Researcher: A phenylalanine sits on a strand of the target, within reach of two loops of our nanobody. The target is an HTH LytTR-type domain-containing protein from Capnocytophaga.

Target sequence: MYVEAILNPNYVLMTQEGTYLVEYLIGEVVFTTSISRAMIFTDLHVAHRFKTLLYERFRIKVSVNTYIY

Starting nanobody: QVQLQESGGGLVQAGGSLRLSCAASGRTFSEYNMGWFRQAPGKEREFVATVARDVNFVVYADFVKGRFTLSRDNAKNMVYLQMNSLKPEDTAVYYCGAFKGDFITTRPESYSYWGQGTQVTVSS

Folding the sequences together gives this model.
């Protein structure tokens, strides 16, 4: 688990304000200050697609951060 | 609990500006996430903007496109919506909403308290 998690990390989307994306539906978003409730991405390309959508639809800027349990 | 009262609505020409205010009563205002929603006749209540209780994090609806600015003043128990470059499509009753939680949401179902609304009418 430790080595595999380092080599194949999970990702979360984090804002500058320290909130994390929990849920994205068309026209609806949920963010949290608790990383344990964040939406987890295993595919970096999917995470970047959501990053683009968040900016286009909501003008929310996020970073794609590695998340290791 | 919190009670909310909107004000600042009115009639304005397209391209004009209005500033909506939401006054909150209650000793725990700073514990609430706050939002603005709007509802035009025959339509569902629509998300406009929301601000987190304890971080400076604001979410705006896509249609806002930089025209509105949401702010809050915990010392005065106030939330404001500065509305610029108004369009006829912005005509609606605007509602202030509040809820407690460690999450920020655009969903009206998550909001526990609502004001009675203030009418905004934008003429072409």
């Amino acid at each position: 688990m430790y080595v595999e998690a380092i080599l194949n990390p999970n990702y979360v989307l984090m804002t500058q304000e320290g909130t994390y994306l929990v849920e994205y539906l068309i026209g609806e978003v949920v963010f949290t200050t608790s990383i344990s409730r964040a939406m987890i991405f295993t595919d970096l390309h999917v995470a970047h697609r959501f990053k683009t959508l968040l900016y286009e639809r909501f003008r929310i800027k996020v970073s794609v951060n590695t998340y290791i349990y | 609990q919190v009670q909310l009262q909107e004000s600042g609505g009115g009639l304005v020409q397209a391209g004009g500006s209005l500033r909506l205010s939401c006054a909150a009563s209650g000793r725990t205002f700073s514990e609430y996430n706050m939002g603005w929603f709007r509802q035009a006749p025959g339509k569902e209540r629509e998300f406009v903007a929301t601000v987190a209780r304890d971080v400076n994090f604001v979410v705006y609806a896509d249609f806002v496109k930089g025209r509105f600015t949401l702010s809050r003043d915990n010392a005065k128990n106030m939330v404001y919506l500065q509305m610029n470059s108004l369009k006829p499509e912005d005509t609606a009753v605007y509602y202030c909403g509040a809820f407690k939680g460690d999450f920020i949401t655009t969903r009206p179902e998550s909001y526990s308290y609502w004001g009675q609304g203030t009418q905004v009418t934008v003429s072409s």

How do they meet?

Modeller: Every structure and binding effect here is computed, and none is measured. Numbering runs sequentially along each chain, with no antibody scheme. That phenylalanine is the target's F31. The nanobody's CDR2 rests against it, while CDR3 pairs backbone to backbone along the target's V29 to T33. Each candidate is compared with the current lead, initially the starting nanobody.

Researcher: What is the expected outcome of V55→W in CDR2?

Modeller: Binding is likely impaired. V55 only grazes the target's E17 and T19, and with tryptophan no reliable pose emerges. The large ring may not fit there.

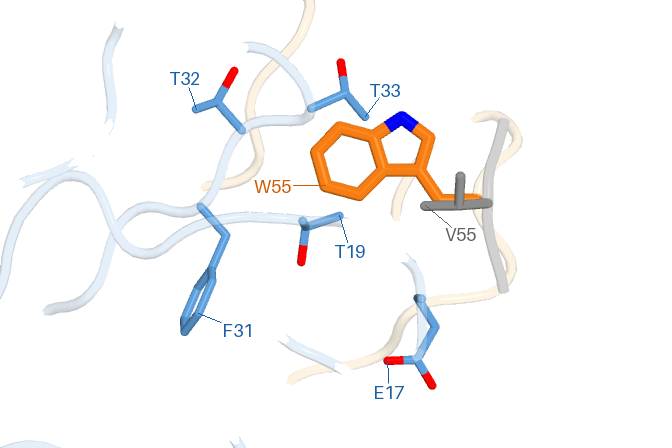
V55→W near target E17, T19 and T33, with the old side chain gray, the new one orange and target residues blue. Each close-up shows one of several predicted models, with close polar atoms joined by dashes; the text counts only contacts that most of the models share.

Researcher: Tighter or looser after F103→D in CDR3?

Modeller: Predicted tighter. Phenylalanine lies against the target's V30. Aspartate keeps that contact and adds a salt bridge to the target's R37, which probably explains the gain. This candidate becomes the current lead.

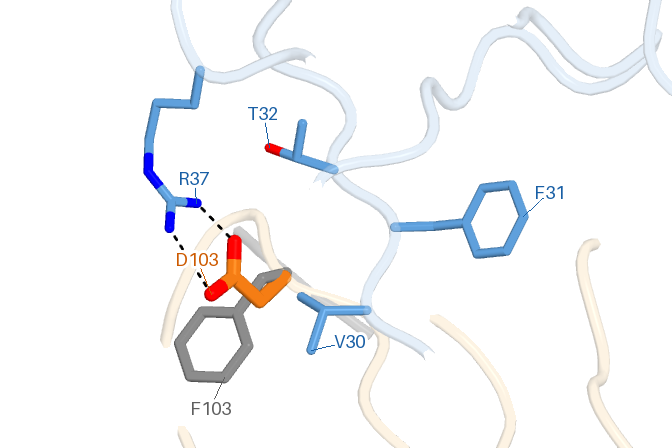
F103→D with target V30, T32 and R37.

Researcher: Is I104→M, next door, stronger or weaker?

Modeller: Weaker, as modelled. I104 touches the target's F31 and shares a backbone hydrogen bond with it, whereas methionine yields no dependable pose. Isoleucine's branched side chain favors strand geometry, so it may steady the pairing.

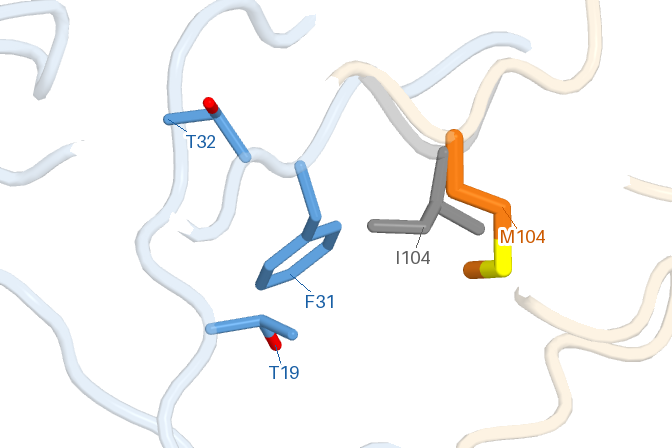
I104→M with target T19, F31 and T32.

Researcher: What do you expect from V55→W now that D103 is present?

Modeller: Binding is likely greatly impaired. Valine brushes the target's E17, T19 and T33, and tryptophan again leaves the complex without a credible arrangement.

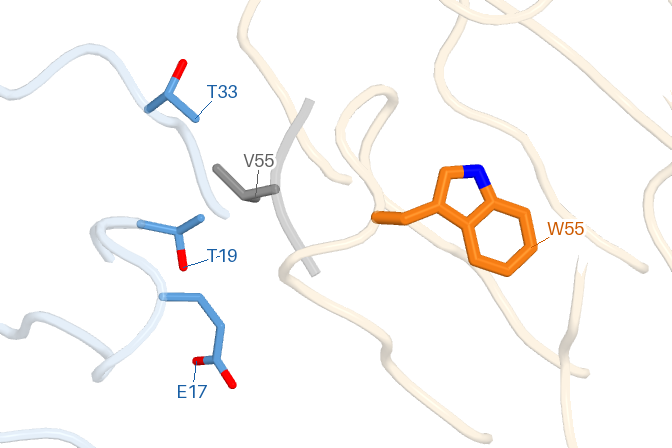
V55→W laid onto the earlier design's pose, near target E17, T19 and T33.

Researcher: Does V59→I in CDR2 tighten or loosen binding?

Modeller: It is predicted to tighten it. Valine contacts only the target's I60, while isoleucine also reaches V29 and F58. The extra carbon seems to fill out this hydrophobic patch. The nanobody's I104 also gains contact with the target's T32. I59 joins the current lead.

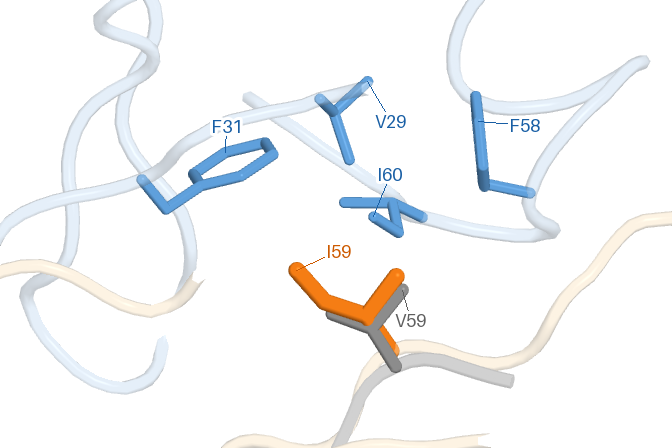
V59→I with target V29, F58 and I60.

Researcher: Stronger or weaker with V55→N?

Modeller: Weaker in the prediction. Valine now rests on the target's T33, whereas asparagine only skims E17, T19 and T33. The nanobody's I104 loses T32, though its R107 gains V30. Taken with tryptophan, this suggests a preference for a compact nonpolar residue.

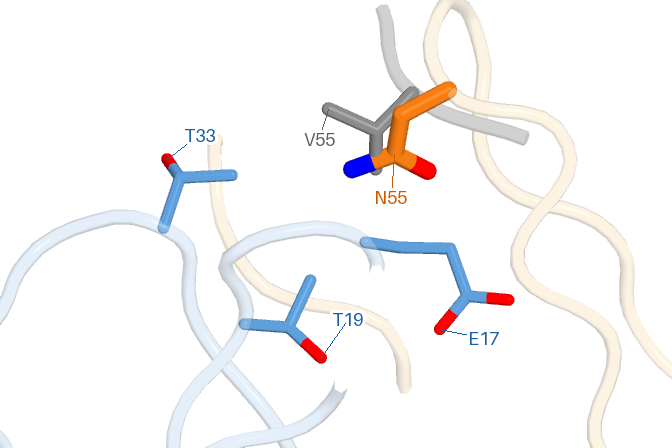
V55→N near target E17, T19 and T33.

Researcher: How should F57→L in CDR2 compare with the current lead?

Modeller: Binding is likely much poorer. The nanobody's F57 nestles among the target's T15, E17, T19, F31 and I60. Leucine gives no trustworthy pose, perhaps because it is hydrophobic but lacks the broad, flat ring.

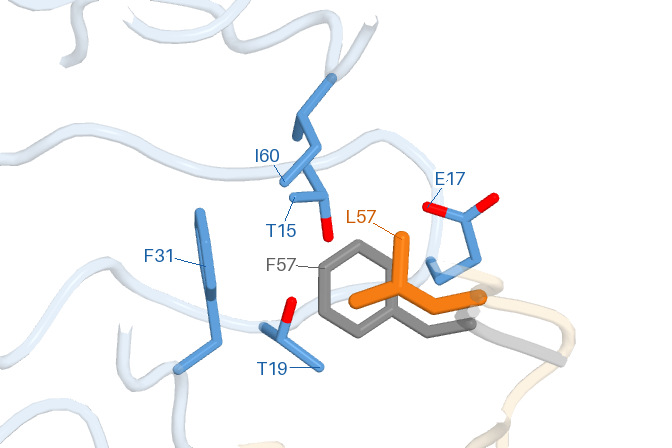
F57→L with target T15, E17, T19, F31 and I60.

Researcher: Tighter or looser after F57→R?

Modeller: Far looser, by prediction. Arginine might in principle pair with the target's E17, but no convincing pose forms. A flexible, charged chain probably cannot replace a ring lying against F31 and I60.

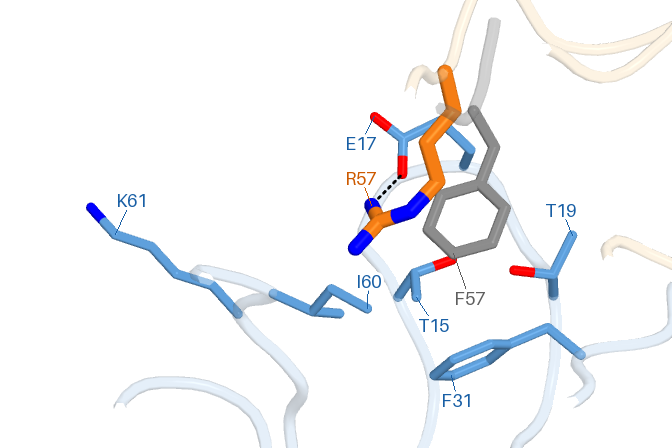
F57→R with target E17, F31, I60 and K61.

Researcher: Is T106→Q/S112→D, both in CDR3, stronger or weaker?

Modeller: Predicted weaker. T106 touches the target's V29 and hydrogen-bonds to its backbone through both main chain and side chain. Glutamine keeps the side-chain bond and contacts E28, but loses the main-chain pairing. Position 112 makes no lasting contact either way. Elsewhere, the nanobody's I59 loses I60 and R107 loses packing with E28, while D102 and D103 gain contacts. Disturbed pairing is a plausible cause, but neither substitution is tested alone.

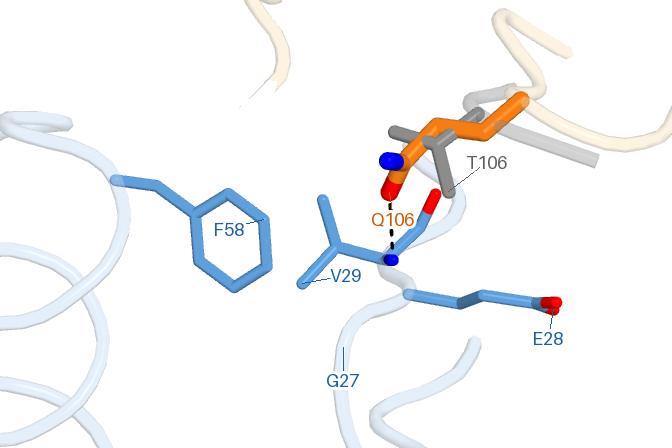
T106→Q with target E28, V29 and F58.

Researcher: What is the outlook for F57→Y?

Modeller: Binding is likely severely impaired. Tyrosine adds only a hydroxyl, yet the ring's seat around the target's F31 gives way to an uncertain pose. There may be no room or partner for that polar tip.

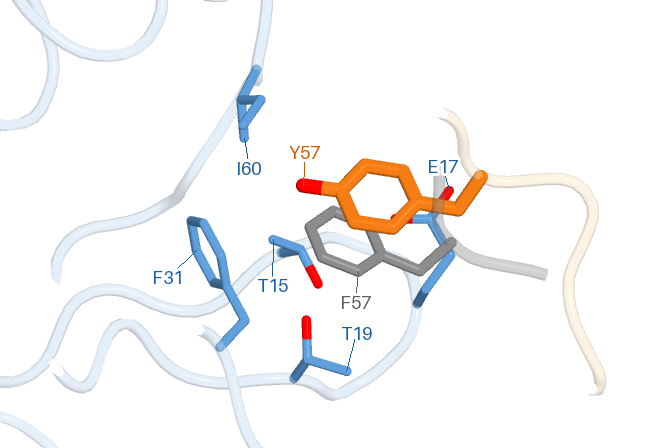
F57→Y with target T15, E17, T19, F31 and I60.

Researcher: Tighter or looser with F57→W?

Modeller: Modelled as far looser. Tryptophan contacts the same target residues as phenylalanine, but the nanobody's V55 loses T33 and I104 loses T32, while R107 gains V30. The larger ring may displace its neighbors, although these shifts hardly explain so large a drop.

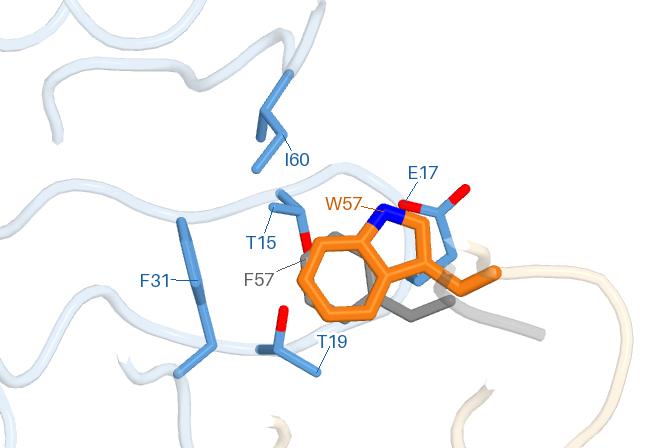
F57→W with target T15, E17, T19, F31 and I60.

Researcher: Would you call D103→E stronger or weaker?

Modeller: Neither; the predictions are about equal. Glutamate keeps the contact with the target's V30 and the salt bridge to R37. It also leans against R37, and the nanobody's D102 bridges to that arginine too. The charge seems to matter more than the length. D103 stays.

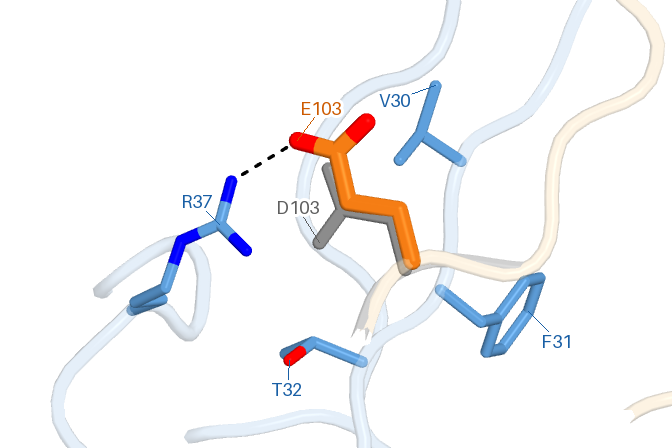
D103→E with target V30, T32 and R37.

Researcher: What is expected of D102→F in CDR3?

Modeller: Binding is likely reduced. D102 pairs its backbone with the target's T33, and with phenylalanine that gives way to a backbone hydrogen bond to T32. A bulky ring may sit poorly beside this polar loop, and it removes an acid near the target's R37.

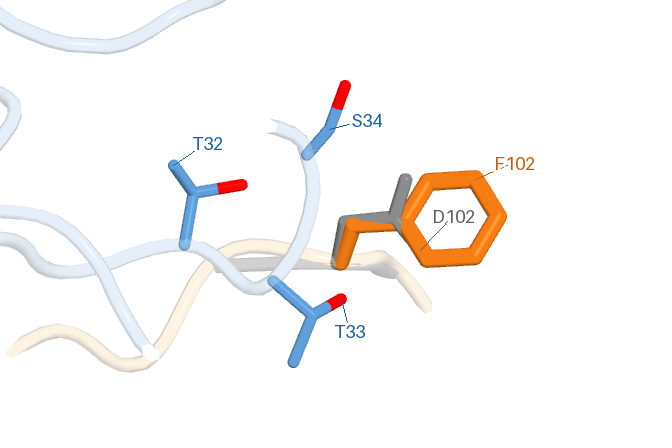
D102→F with target T32, T33 and S34.

Researcher: Does R107→M in CDR3 bind more tightly or more loosely?

Modeller: More loosely, as computed. Arginine forms a salt bridge with the target's E23 and lies along E28. Methionine keeps only the E28 contact, and the nanobody's I104 loses T32. The target's E23 appears to want a polar partner.

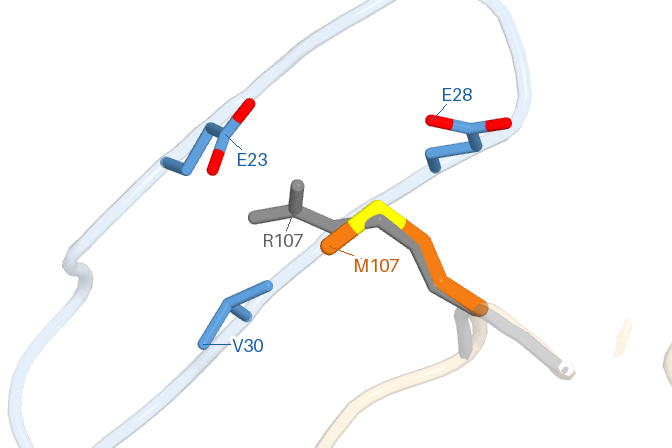
R107→M with target E23, E28 and V30.

Researcher: Stronger or weaker after D54→R in CDR2?

Modeller: Stronger, the prediction says. Aspartate just brushes the target's T33, and arginine has no persistent contact, although the nanobody's D103 gains a hydrogen bond to T32. Local contacts don't explain the gain. Reversing the charge might suit the target's acidic groups at longer range. R54 enters the current lead.

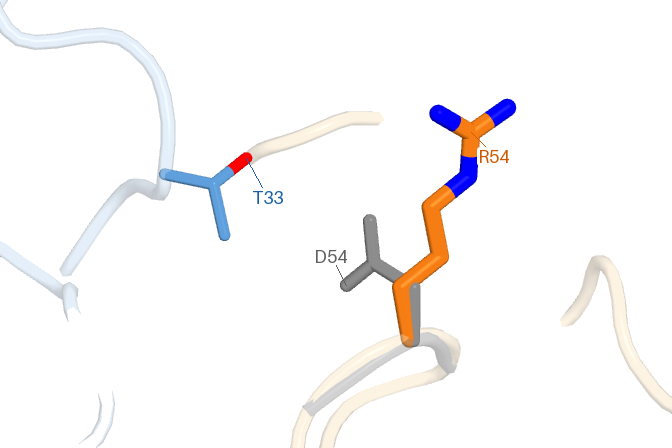
D54→R near target T33.

Researcher: How is F99→K/R107→Y, both in CDR3, expected to fare?

Modeller: Binding is likely improved. R107 forms salt bridges with the target's E23 and E28 in the current lead. Tyrosine instead hydrogen-bonds to E23 and spreads its ring over E23, E28 and V30, while the nanobody's D103 settles against R37. Position 99 has no stable target contact before or after. Tyrosine's mix of polarity and packing could account for the gain, but the credit cannot be divided. Both substitutions carry forward.

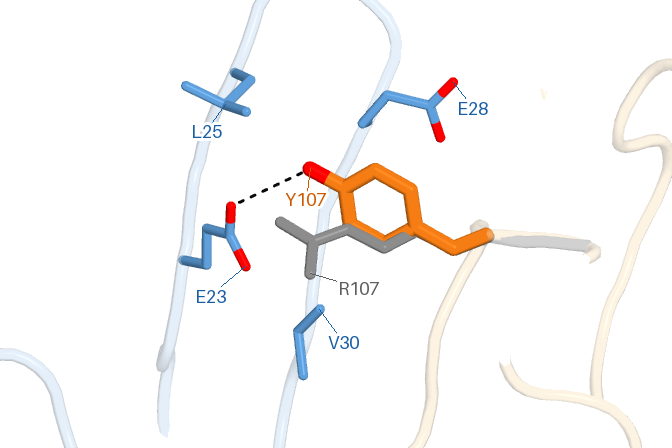
R107→Y with target E23, E28 and V30.

Researcher: Tighter or looser with R54→K?

Modeller: Neither, really, in the prediction. Arginine makes no lasting contact, and lysine only grazes the target's T33. The nanobody's V55 trades T33 for E17, and D102 picks up S34. The tie fits a general charge effect, and R54 stays.

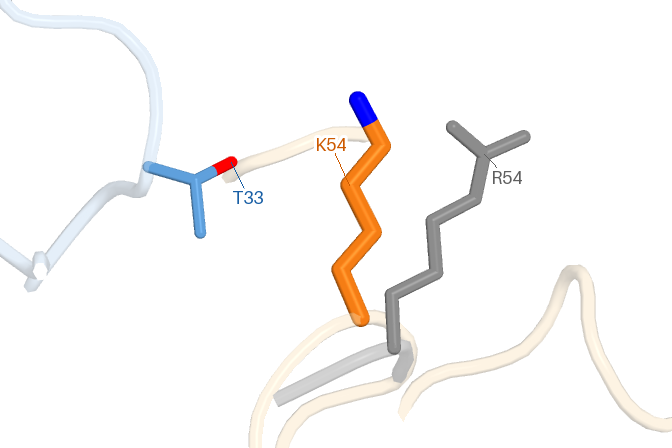
R54→K near target T33.

Researcher: Is T106→R/Y107→I stronger or weaker?

Modeller: Predicted to be much weaker. Arginine gains a salt bridge to the target's E28 and touches F58, but gives up threonine's hydrogen bonds to V29. Isoleucine keeps none of tyrosine's contacts with E23, E28 and V30. The nanobody's I59 also loses V29 and F58, and D103 loses its packing against R37. The new salt bridge apparently cannot offset all that, though either substitution could be chiefly responsible.

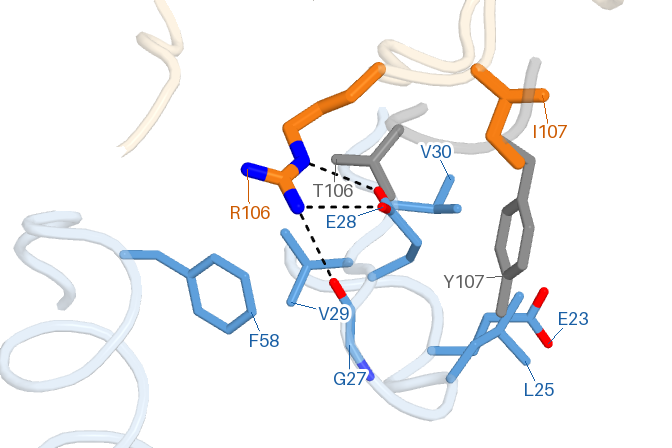
T106→R/Y107→I with target E23, E28, V29, V30 and F58.

Researcher: What is the expected result of F57→V?

Modeller: Binding is likely sharply impaired, and the pose is unresolved. Valine is probably too small to span the target's T15, E17, T19, F31 and I60 as the ring does.

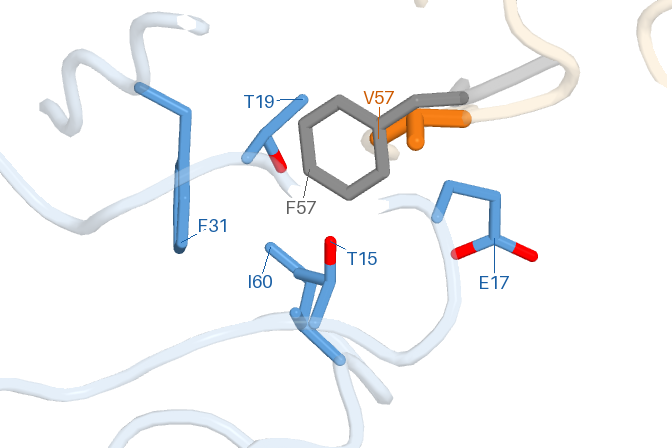
F57→V with target T15, E17, T19, F31 and I60.

Researcher: Which design comes out best overall?

Modeller: The one carrying D54→R/V59→I/F99→K/F103→D/R107→Y. It is predicted to bind far better than the starting nanobody, with a confidently modelled interface.

Final nanobody: QVQLQESGGGLVQAGGSLRLSCAASGRTFSEYNMGWFRQAPGKEREFVATVARRVNFVIYADFVKGRFTLSRDNAKNMVYLQMNSLKPEDTAVYYCGAKKGDDITTYPESYSYWGQGTQVTVSS

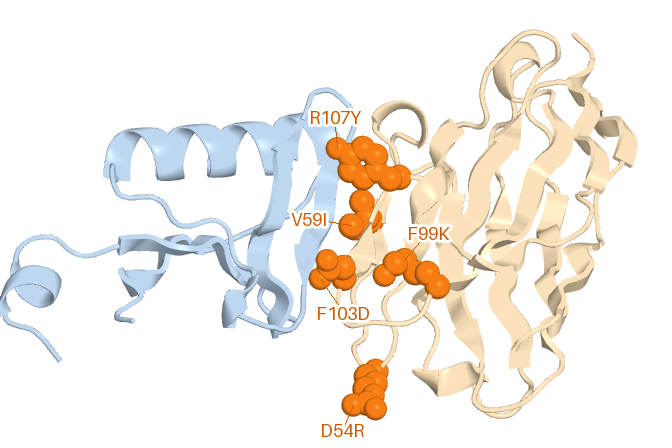
The whole final complex, with the target pale blue, the nanobody pale orange and side chains that differ from the start as orange spheres.

Researcher: What does this target want from a binder?

Modeller: In CDR2, the predictions favor phenylalanine at 57, seated against the target's F31 and its neighbors. Every replacement tried, whether smaller, larger or more polar, fares far worse. They favor isoleucine at 59 for the target's V29, F58 and I60, and valine at 55 over tryptophan or asparagine. At 54, either basic residue appears preferable to aspartate, despite little direct contact.

In CDR3, they favor keeping D102, I104 and T106, whose backbones pair with the target's T33, F31 and V29. Position 103 wants an acid, of either length, facing the target's R37. Position 107 seems to need a polar partner for the target's E23, with tyrosine doing best, though only seen alongside K99. Avoid purely nonpolar side chains at 107, and longer or bulkier ones that risk disturbing the backbone pairing, even when they offer a new salt bridge.